# Mutations at the interface of a nanobody and a polymer-forming cytoskeletal protein

Target sequence: MSSSNSLLLSDVELKGKITEKDDIILGCKFDGNIVASKVNVSDSAIINGDINANEIEVNGKINGSLAAKKVKINSGCNFEGDVVGESISIQEGANIKIQALTKKGV

Starting nanobody (VHH) sequence: EVQLLESGGGEVQPGGSLRLSCAASGFEISITLVHWYRQAPGKQREWVSTIIYDGTAFYAESVKGRFTISRDNAKNTLYLQMSSLRAEDTAVYYCARRDYGPPSALVWGQGTLVTVKP

Here is the predicted structure of the unmutated complex.
Amino acid sequence: MSSSNSLLLSDVELKGKITEKDDIILGCKFDGNIVASKVNVSDSAIINGDINANEIEVNGKINGSLAAKKVKINSGCNFEGDVVGESISIQEGANIKIQALTKKGV
Amino acid sequence: EVQLLESGGGEVQPGGSLRLSCAASGFEISITLVHWYRQAPGKQREWVSTIIYDGTAFYAESVKGRFTISRDNAKNTLYLQMSSLRAEDTAVYYCARRDYGPPSALVWGQGTLVTVKP
Repeated sequence: MSSSNSLLLSDVELKGKITEKDDIILGCKFDGNIVASKVNVSDSAIINGDINANEIEVNGKINGSLAAKKVKINSGCNFEGDVVGESISIQEGANIKIQALTKKGV
Repeated sequence: EVQLLESGGGEVQPGGSLRLSCAASGFEISITLVHWYRQAPGKQREWVSTIIYDGTAFYAESVKGRFTISRDNAKNTLYLQMSSLRAEDTAVYYCARRDYGPPSALVWGQGTLVTVKP
């Protein structure tokens, strides 16, 4: 099966910007901004920053702004911030402190 | 230091057009989400538009088809082209980004006033 093009599992904390053409799976602590086609924030990840993508799937901890065509916020995650998307799915059991949720009326 | 500076507001007749600019400094708009918001007199601030990295744009239903968001990454500037303006569009327009230091909050520019004469 096709795996993500980028997988970040090392080191405790990273800072900066990530620009990935394709998909990325994040499993570390990251402070900064992420641009990719699809971003999977794994249950071990702690992200402080913006995620700008076509698709975002959240299983870990995020404090920041999410914007994508499709956003999936899964059970067990922790999210604080704002979300903009065409399709936003929030599973039962997600821990959310949303300060602004903006869904395009599709 | 992060700064957002809106400009381009003014008075316009119904059906008219304006182009707003949001000059950003201290960060790159190519990788940072910057949103347009507006606040009409006596009303709550409302989201207007956002653009994502591949140029896909999202709009509030009230402005869809009349407003166009765009950006110039080389100038680090976000734009809002407003056309077919109505009296209901009268508001102070802001660009905003999230600052995720403690506490997490949206950071606003100074705003630019758009007045559509009745």

The target was a polymer-forming cytoskeletal protein from Candidatus Pelagibacteraceae, or possibly one domain of it. All structures and binding outcomes described here were computed predictions, not measurements. Residues are numbered sequentially along each chain rather than by an antibody convention.

The site consisted mainly of β-strands. In the starting model, the binder's CDR1 lay across target Lys17, Asn33, Val35 and the strands around Asp50 and Leu66. CDR2 reached target Asn52 to Asn54, Ala67, Lys69 and Val84 to Glu86, while CDR3 met target Asn48, Gly49, Asn63, Gly64 and Asp82. Each candidate carried one mutation of the template, meaning the best design up to that point.

1. The CDR3 mutation p.Tyr100Asp ranked far worse than the starting design. The tyrosine had rested against target Asn48, Gly49 and Asn63, whereas the candidate could not be placed reliably. Aspartate removed that broad surface and may also have been repelled by nearby acidic target residues such as Asp50.

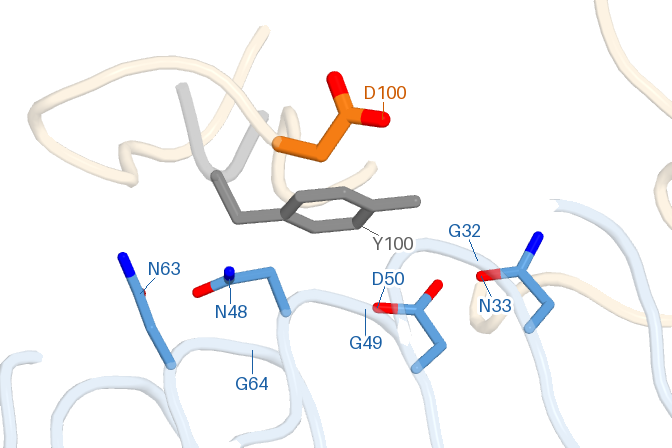
Close-up of p.Tyr100Asp laid onto the earlier pose, with the old side chain gray, the new one orange and target residues, including Asn48, Asp50 and Asn63, blue. Each close-up shows one of several predicted models, with close polar atoms joined by dashes; a bond that most other predictions lack is treated as absent in the text.

2. In CDR2, p.Phe58Asn produced a large predicted loss. The phenyl ring had covered target Val84, Gly85 and Glu86. No dependable complex emerged with asparagine, which suggested that a small polar amide was a poor substitute for nonpolar cover over this patch.

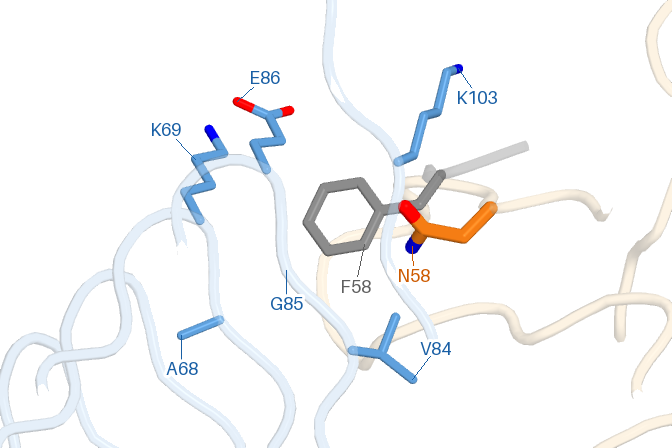
The p.Phe58Asn mutation beside target Val84, Gly85 and Glu86.

3. The candidate carrying p.Arg98His in CDR3 came out behind in the prediction. Arginine had stretched along target Gly64 and Gly81, forming a salt bridge with Asp82 and a hydrogen bond with Gln99. The candidate's placement was uncertain, so the cost of losing arginine could not be separated from that of introducing histidine.

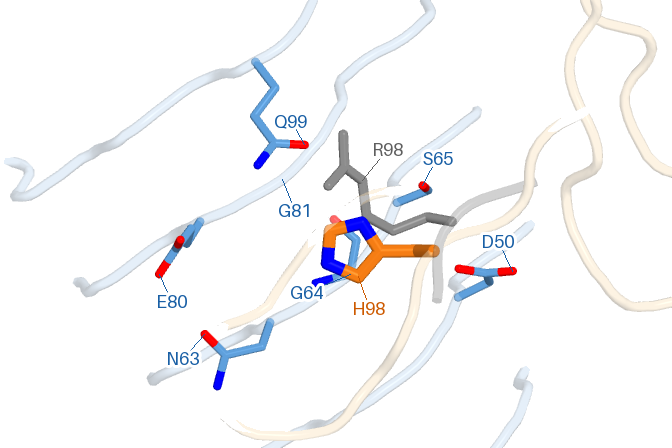
The p.Arg98His mutation with target Gly64, Gly81 and Gln99.

4. With p.Ile31Phe in CDR1, the ranking was essentially unchanged and the template was retained. Isoleucine had touched target Lys17 and Val35; phenylalanine kept Lys17 and made a backbone hydrogen bond to target Asn33. Binder Ser104 gained contact with target Glu80, while binder Tyr53 lost its contact with target Ala53 and its hydrogen bond to target Asn54. These shifts appeared to balance.

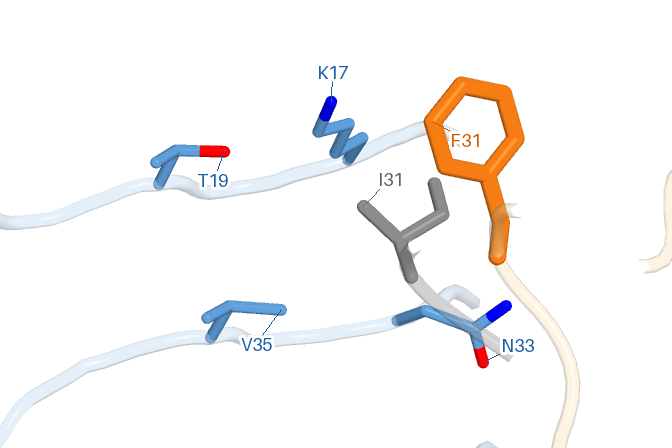
View of p.Ile31Phe near target Lys17, Asn33 and Val35.

5. The CDR2 mutation p.Asp54Asn was predicted to strengthen binding, and this candidate became the template. A salt bridge with target Lys69 gave way to a hydrogen bond between binder Asn54 and target Asn54, and binder Phe58 gained contact with the lysine. A neutral amide costs less to desolvate than a carboxylate, which may have helped outweigh the lost charge pair.

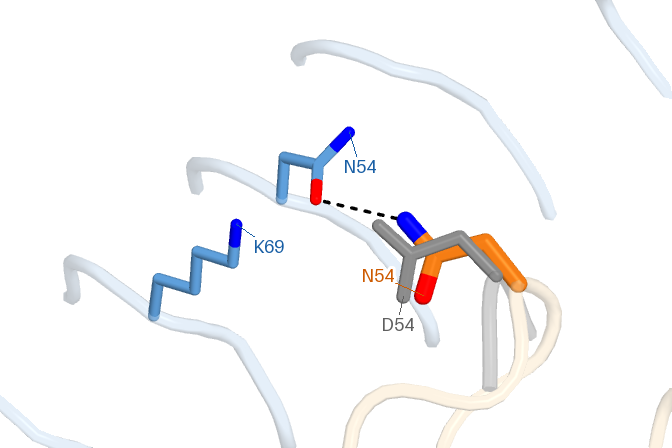
The p.Asp54Asn mutation with target Asn54 and Lys69.

6. Further along CDR2, p.Tyr59Asp ranked level with the new template and was not kept. Tyrosine had only grazed target Lys104 and Gly105, and aspartate made no persistent contact. The position seemed to contribute little to the interface.

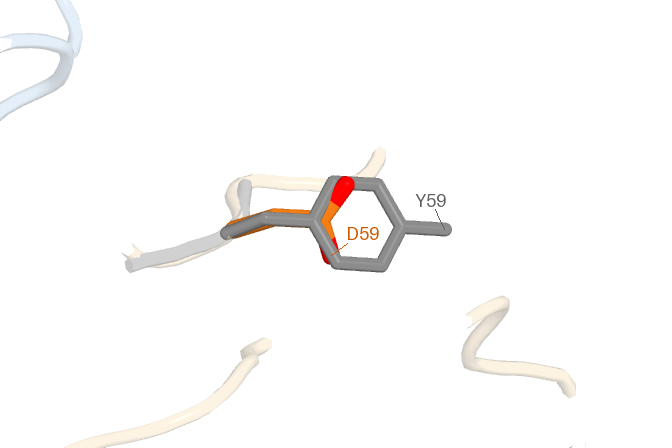
View of p.Tyr59Asp, with no target residue close enough to be drawn.

7. Introducing p.Ser104Gly into CDR3 made no appreciable difference to the prediction, so serine stayed. Its hydrogen bond to target Asn63 disappeared, as did that between binder Thr32 and target Asn33. Such bonds may offer little net benefit where water can replace them.

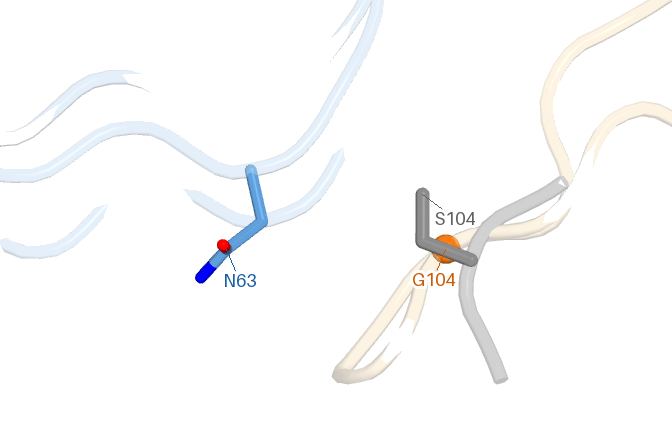
The p.Ser104Gly mutation next to target Asn63.

8. A predicted loss followed p.Ala57Tyr in CDR2. Neither residue engaged the target consistently, but binder Thr50 lost contact with target Val84. The bulky ring may have disturbed the arrangement of CDR2, although direct contacts did not explain the result.

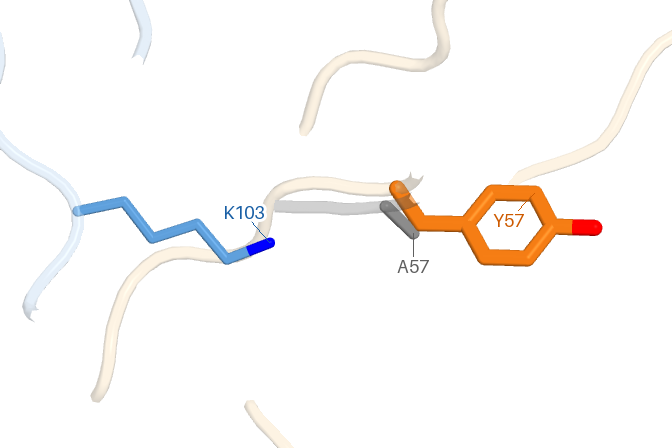
View of p.Ala57Tyr with target Lys103.

9. The CDR3 candidate p.Arg98Ser ranked about the same as the template and was not carried forward. Serine touched only target Gly64, giving up Gly81, the Asp82 salt bridge and the Gln99 hydrogen bond. Binder Tyr100 replaced Thr32 as a hydrogen-bond partner of target Asn33, and binder Ser104 exchanged its bond to target Asn63 for contact with Glu80. Arginine thus appeared dispensable, and the earlier histidine may simply have fitted poorly.

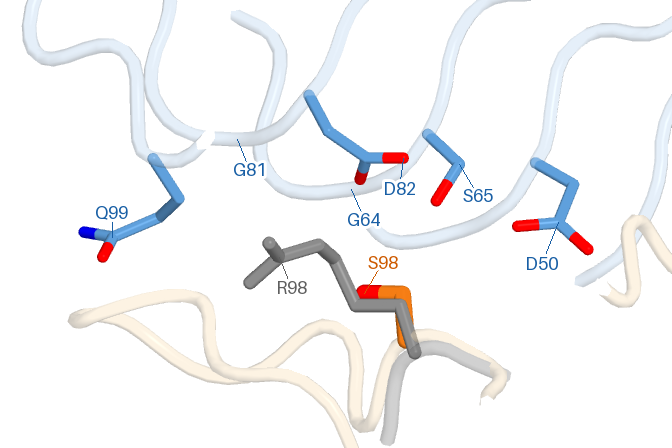
The p.Arg98Ser mutation among target Gly64, Asp82 and Gln99.

10. In CDR2, p.Tyr53Met came out far behind in the prediction. Tyrosine had lain against target Val35, Ala36, Asn52 and Ala53, hydrogen bonding to target Asn54 and, through the backbone, to Asn52. The methionine candidate had no well-defined binding mode, perhaps because a flexible thioether offered neither a flat ring nor a good hydrogen-bonding group.

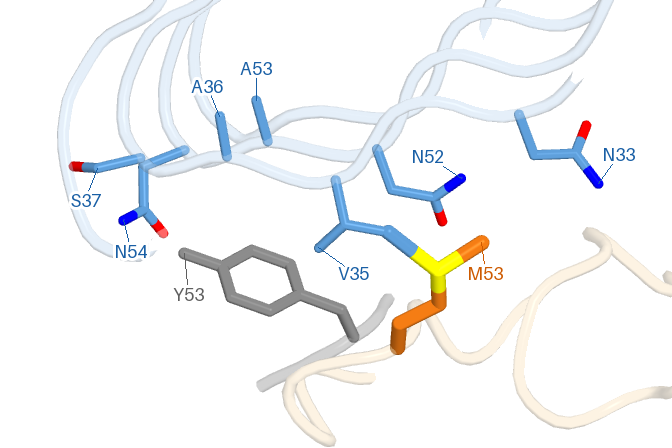
View of p.Tyr53Met against target Val35, Asn52 and Asn54.

11. The CDR1 mutation p.Glu28Phe was predicted to weaken binding. Glutamate had formed a salt bridge with target Lys17, while phenylalanine found no lasting partner. The charge pair was probably useful here, and the ring supplied nothing in exchange.

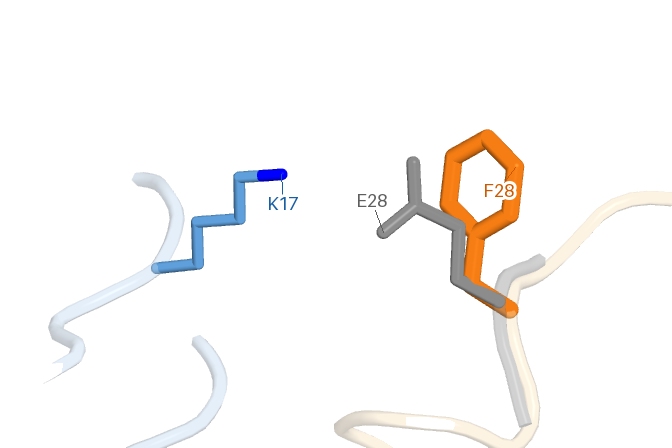
The p.Glu28Phe mutation beside target Lys17.

12. The candidate with p.Tyr53Asn in CDR2 ranked worse. Asparagine preserved contact with target Val35 and the backbone bond to Asn52, but lost the wider packing and the hydrogen bond to target Asn54. A new contact between binder Lys64 and target Lys104 evidently did not compensate. Together with the methionine result, this pointed to a preference for tyrosine's broad, polar-tipped ring.

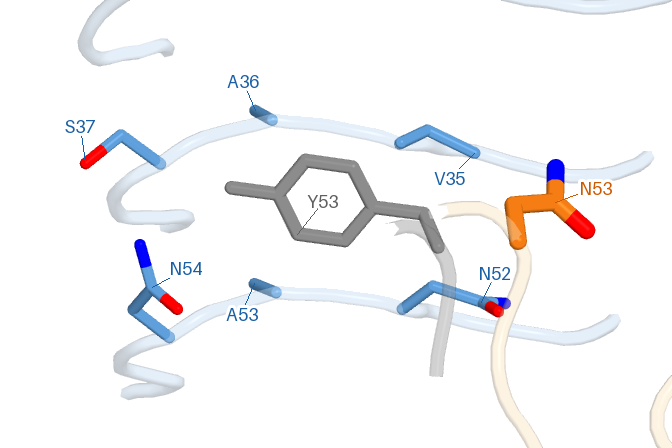
View of p.Tyr53Asn with target Val35, Ala36, Asn52 and Asn54.

13. In CDR3, p.Tyr100Arg gave a predicted gain and joined p.Asp54Asn in the template. In the preceding template, tyrosine had touched target Asn48, Gly49 and Gly64 and hydrogen bonded to Asp50. Arginine stayed against Asn48 and Gly49, adding a salt bridge with target Asp31, a hydrogen bond to the Asn48 backbone and a backbone bond to Asn63. Binder Ser104 also met target Glu80. A long, positive side chain plausibly suited this acidic neighbourhood, consistent with the large loss for aspartate.

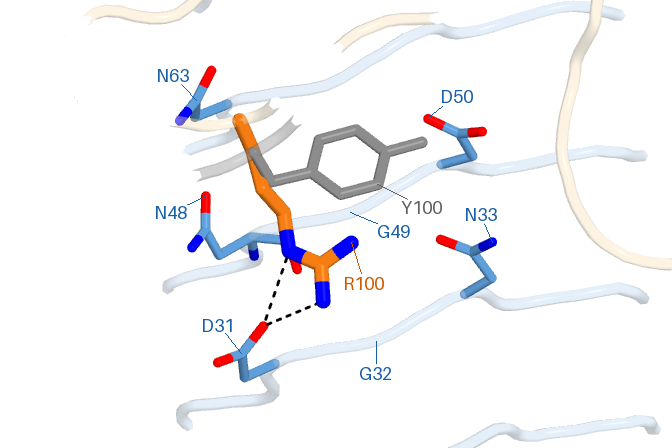
The p.Tyr100Arg mutation near target Asp31, Asn48, Gly49 and Asn63.

14. The CDR2 mutation p.Phe58Leu ranked worse than the updated template. Phenylalanine had spanned target Ala68, Lys69 and Val84 to Glu86, of which leucine reached only Val84 and Glu86. Binder Tyr53 traded packing against target Asn52 for contacts with Lys21 and Ser37, while binder Thr50 and Ser104 lost target Val84 and Glu80, respectively. Hydrophobicity alone seemed insufficient without the ring's area.

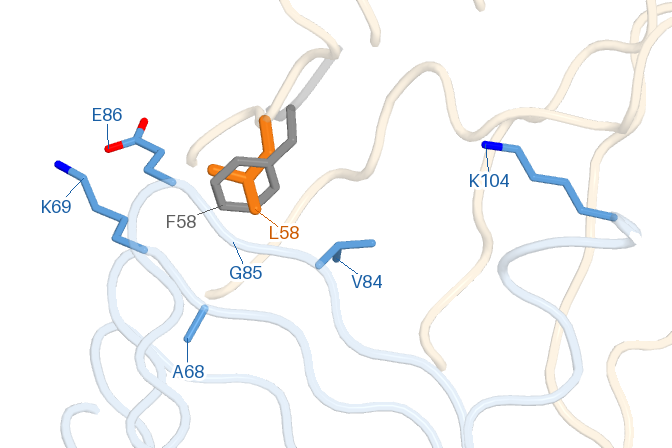
View of p.Phe58Leu with target Ala68, Lys69, Val84 and Glu86.

15. At the same position, p.Phe58Ser was predicted to weaken binding greatly. Without the ring bridging the target's Lys69 and Val84 segments, the model found no convincing arrangement. Both small polar replacements had cost more than leucine, supporting a need for nonpolar bulk.

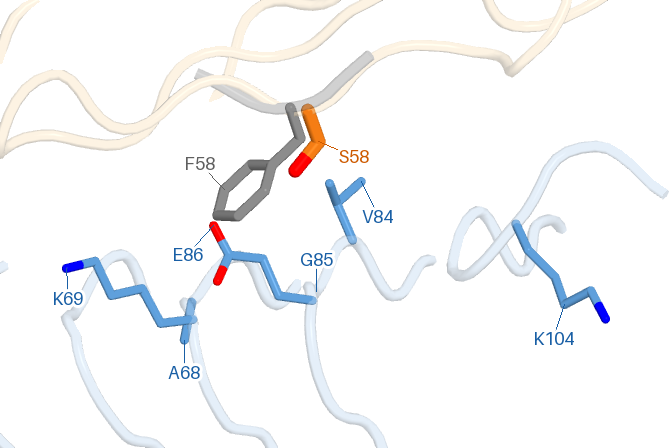
The p.Phe58Ser mutation beside target Lys69, Val84 and Gly85.

16. A large predicted loss accompanied p.Ile52Met in CDR2. Methionine kept isoleucine's contact with target Ala67 and extended to Ala68. However, binder Phe58 lost target Ala68 and Lys69, and binder Ser104 lost target Glu80. The longer chain may have crowded the phenyl ring, although these changes did not fully explain the size of the loss.

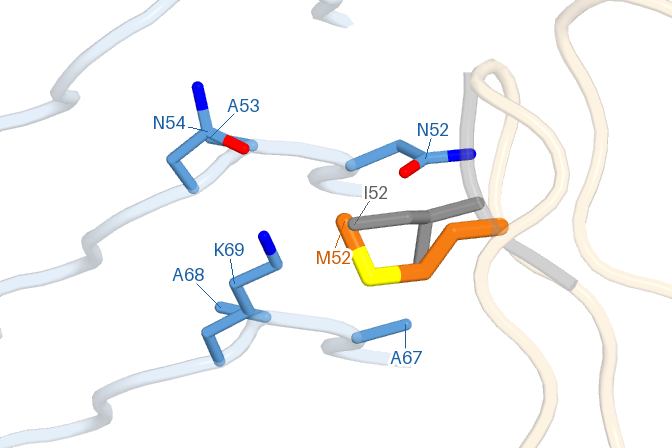
View of p.Ile52Met near target Ala67, Ala68 and Lys69.

17. The CDR3 candidate p.Arg100Phe came out behind in the prediction. Phenylalanine lay against target Asn48, Gly49 and Asn63, much as the original tyrosine had, but lacked arginine's hydrogen bonds and its salt bridge with target Asp31. Binder Ile31 also lost its backbone bond to target Asn33. Arginine's advantage therefore probably came from its charged, hydrogen-bonding tip.

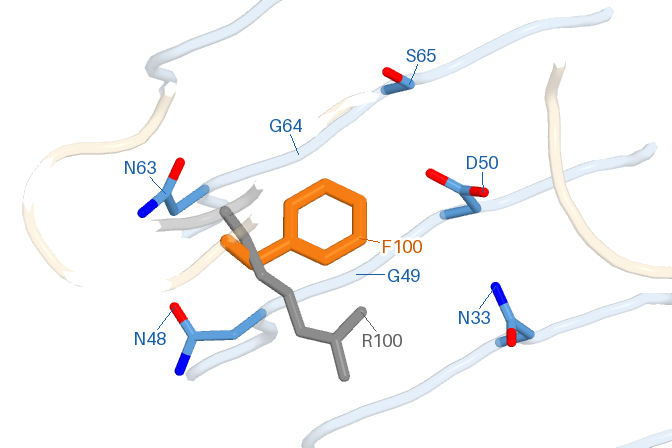
The p.Arg100Phe mutation with target Asn48, Gly49 and Asn63.

The best design overall was candidate 13, which combined p.Asp54Asn and p.Tyr100Arg. It ranked far better than the starting nanobody, and its interface was predicted with moderate confidence.

Final sequence: EVQLLESGGGEVQPGGSLRLSCAASGFEISITLVHWYRQAPGKQREWVSTIIYNGTAFYAESVKGRFTISRDNAKNTLYLQMSSLRAEDTAVYYCARRDRGPPSALVWGQGTLVTVKP

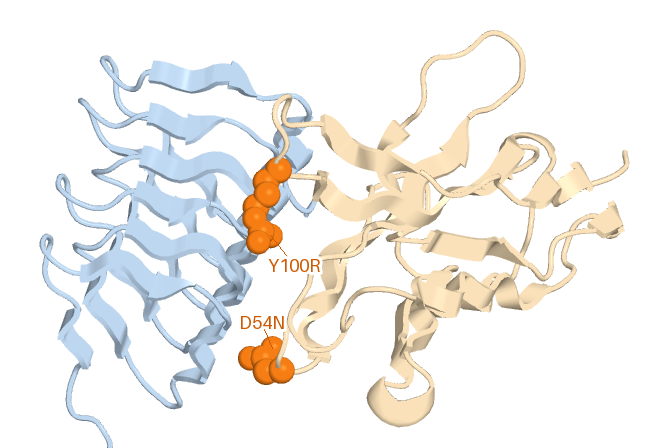
The whole final complex, with the target pale blue, the binder pale orange and the changed binder side chains, Asn54 and Arg100, as orange spheres.

Against this target, the predictions favored a closely fitted CDR2: branched Ile52 against target Ala67, aromatic Tyr53 over target Val35 and Asn52, and Phe58 spanning target Lys69 and Val84. They preferred neutral asparagine to aspartate at binder position 54. They also favored complementary charges, with binder Glu28 facing target Lys17 and binder Arg100 facing target Asp31. Binder Leu33 made extensive modelled contacts, but its importance was not tested.

The changes to avoid, according to the predictions, were loss of the ring at binder position 53 or 58, methionine at 52, tyrosine at 57, histidine at 98, phenylalanine at 28 and negative charge at 100. Phenylalanine at 31, aspartate at 59, serine at 98 and glycine at 104 were each tolerated without a predicted gain.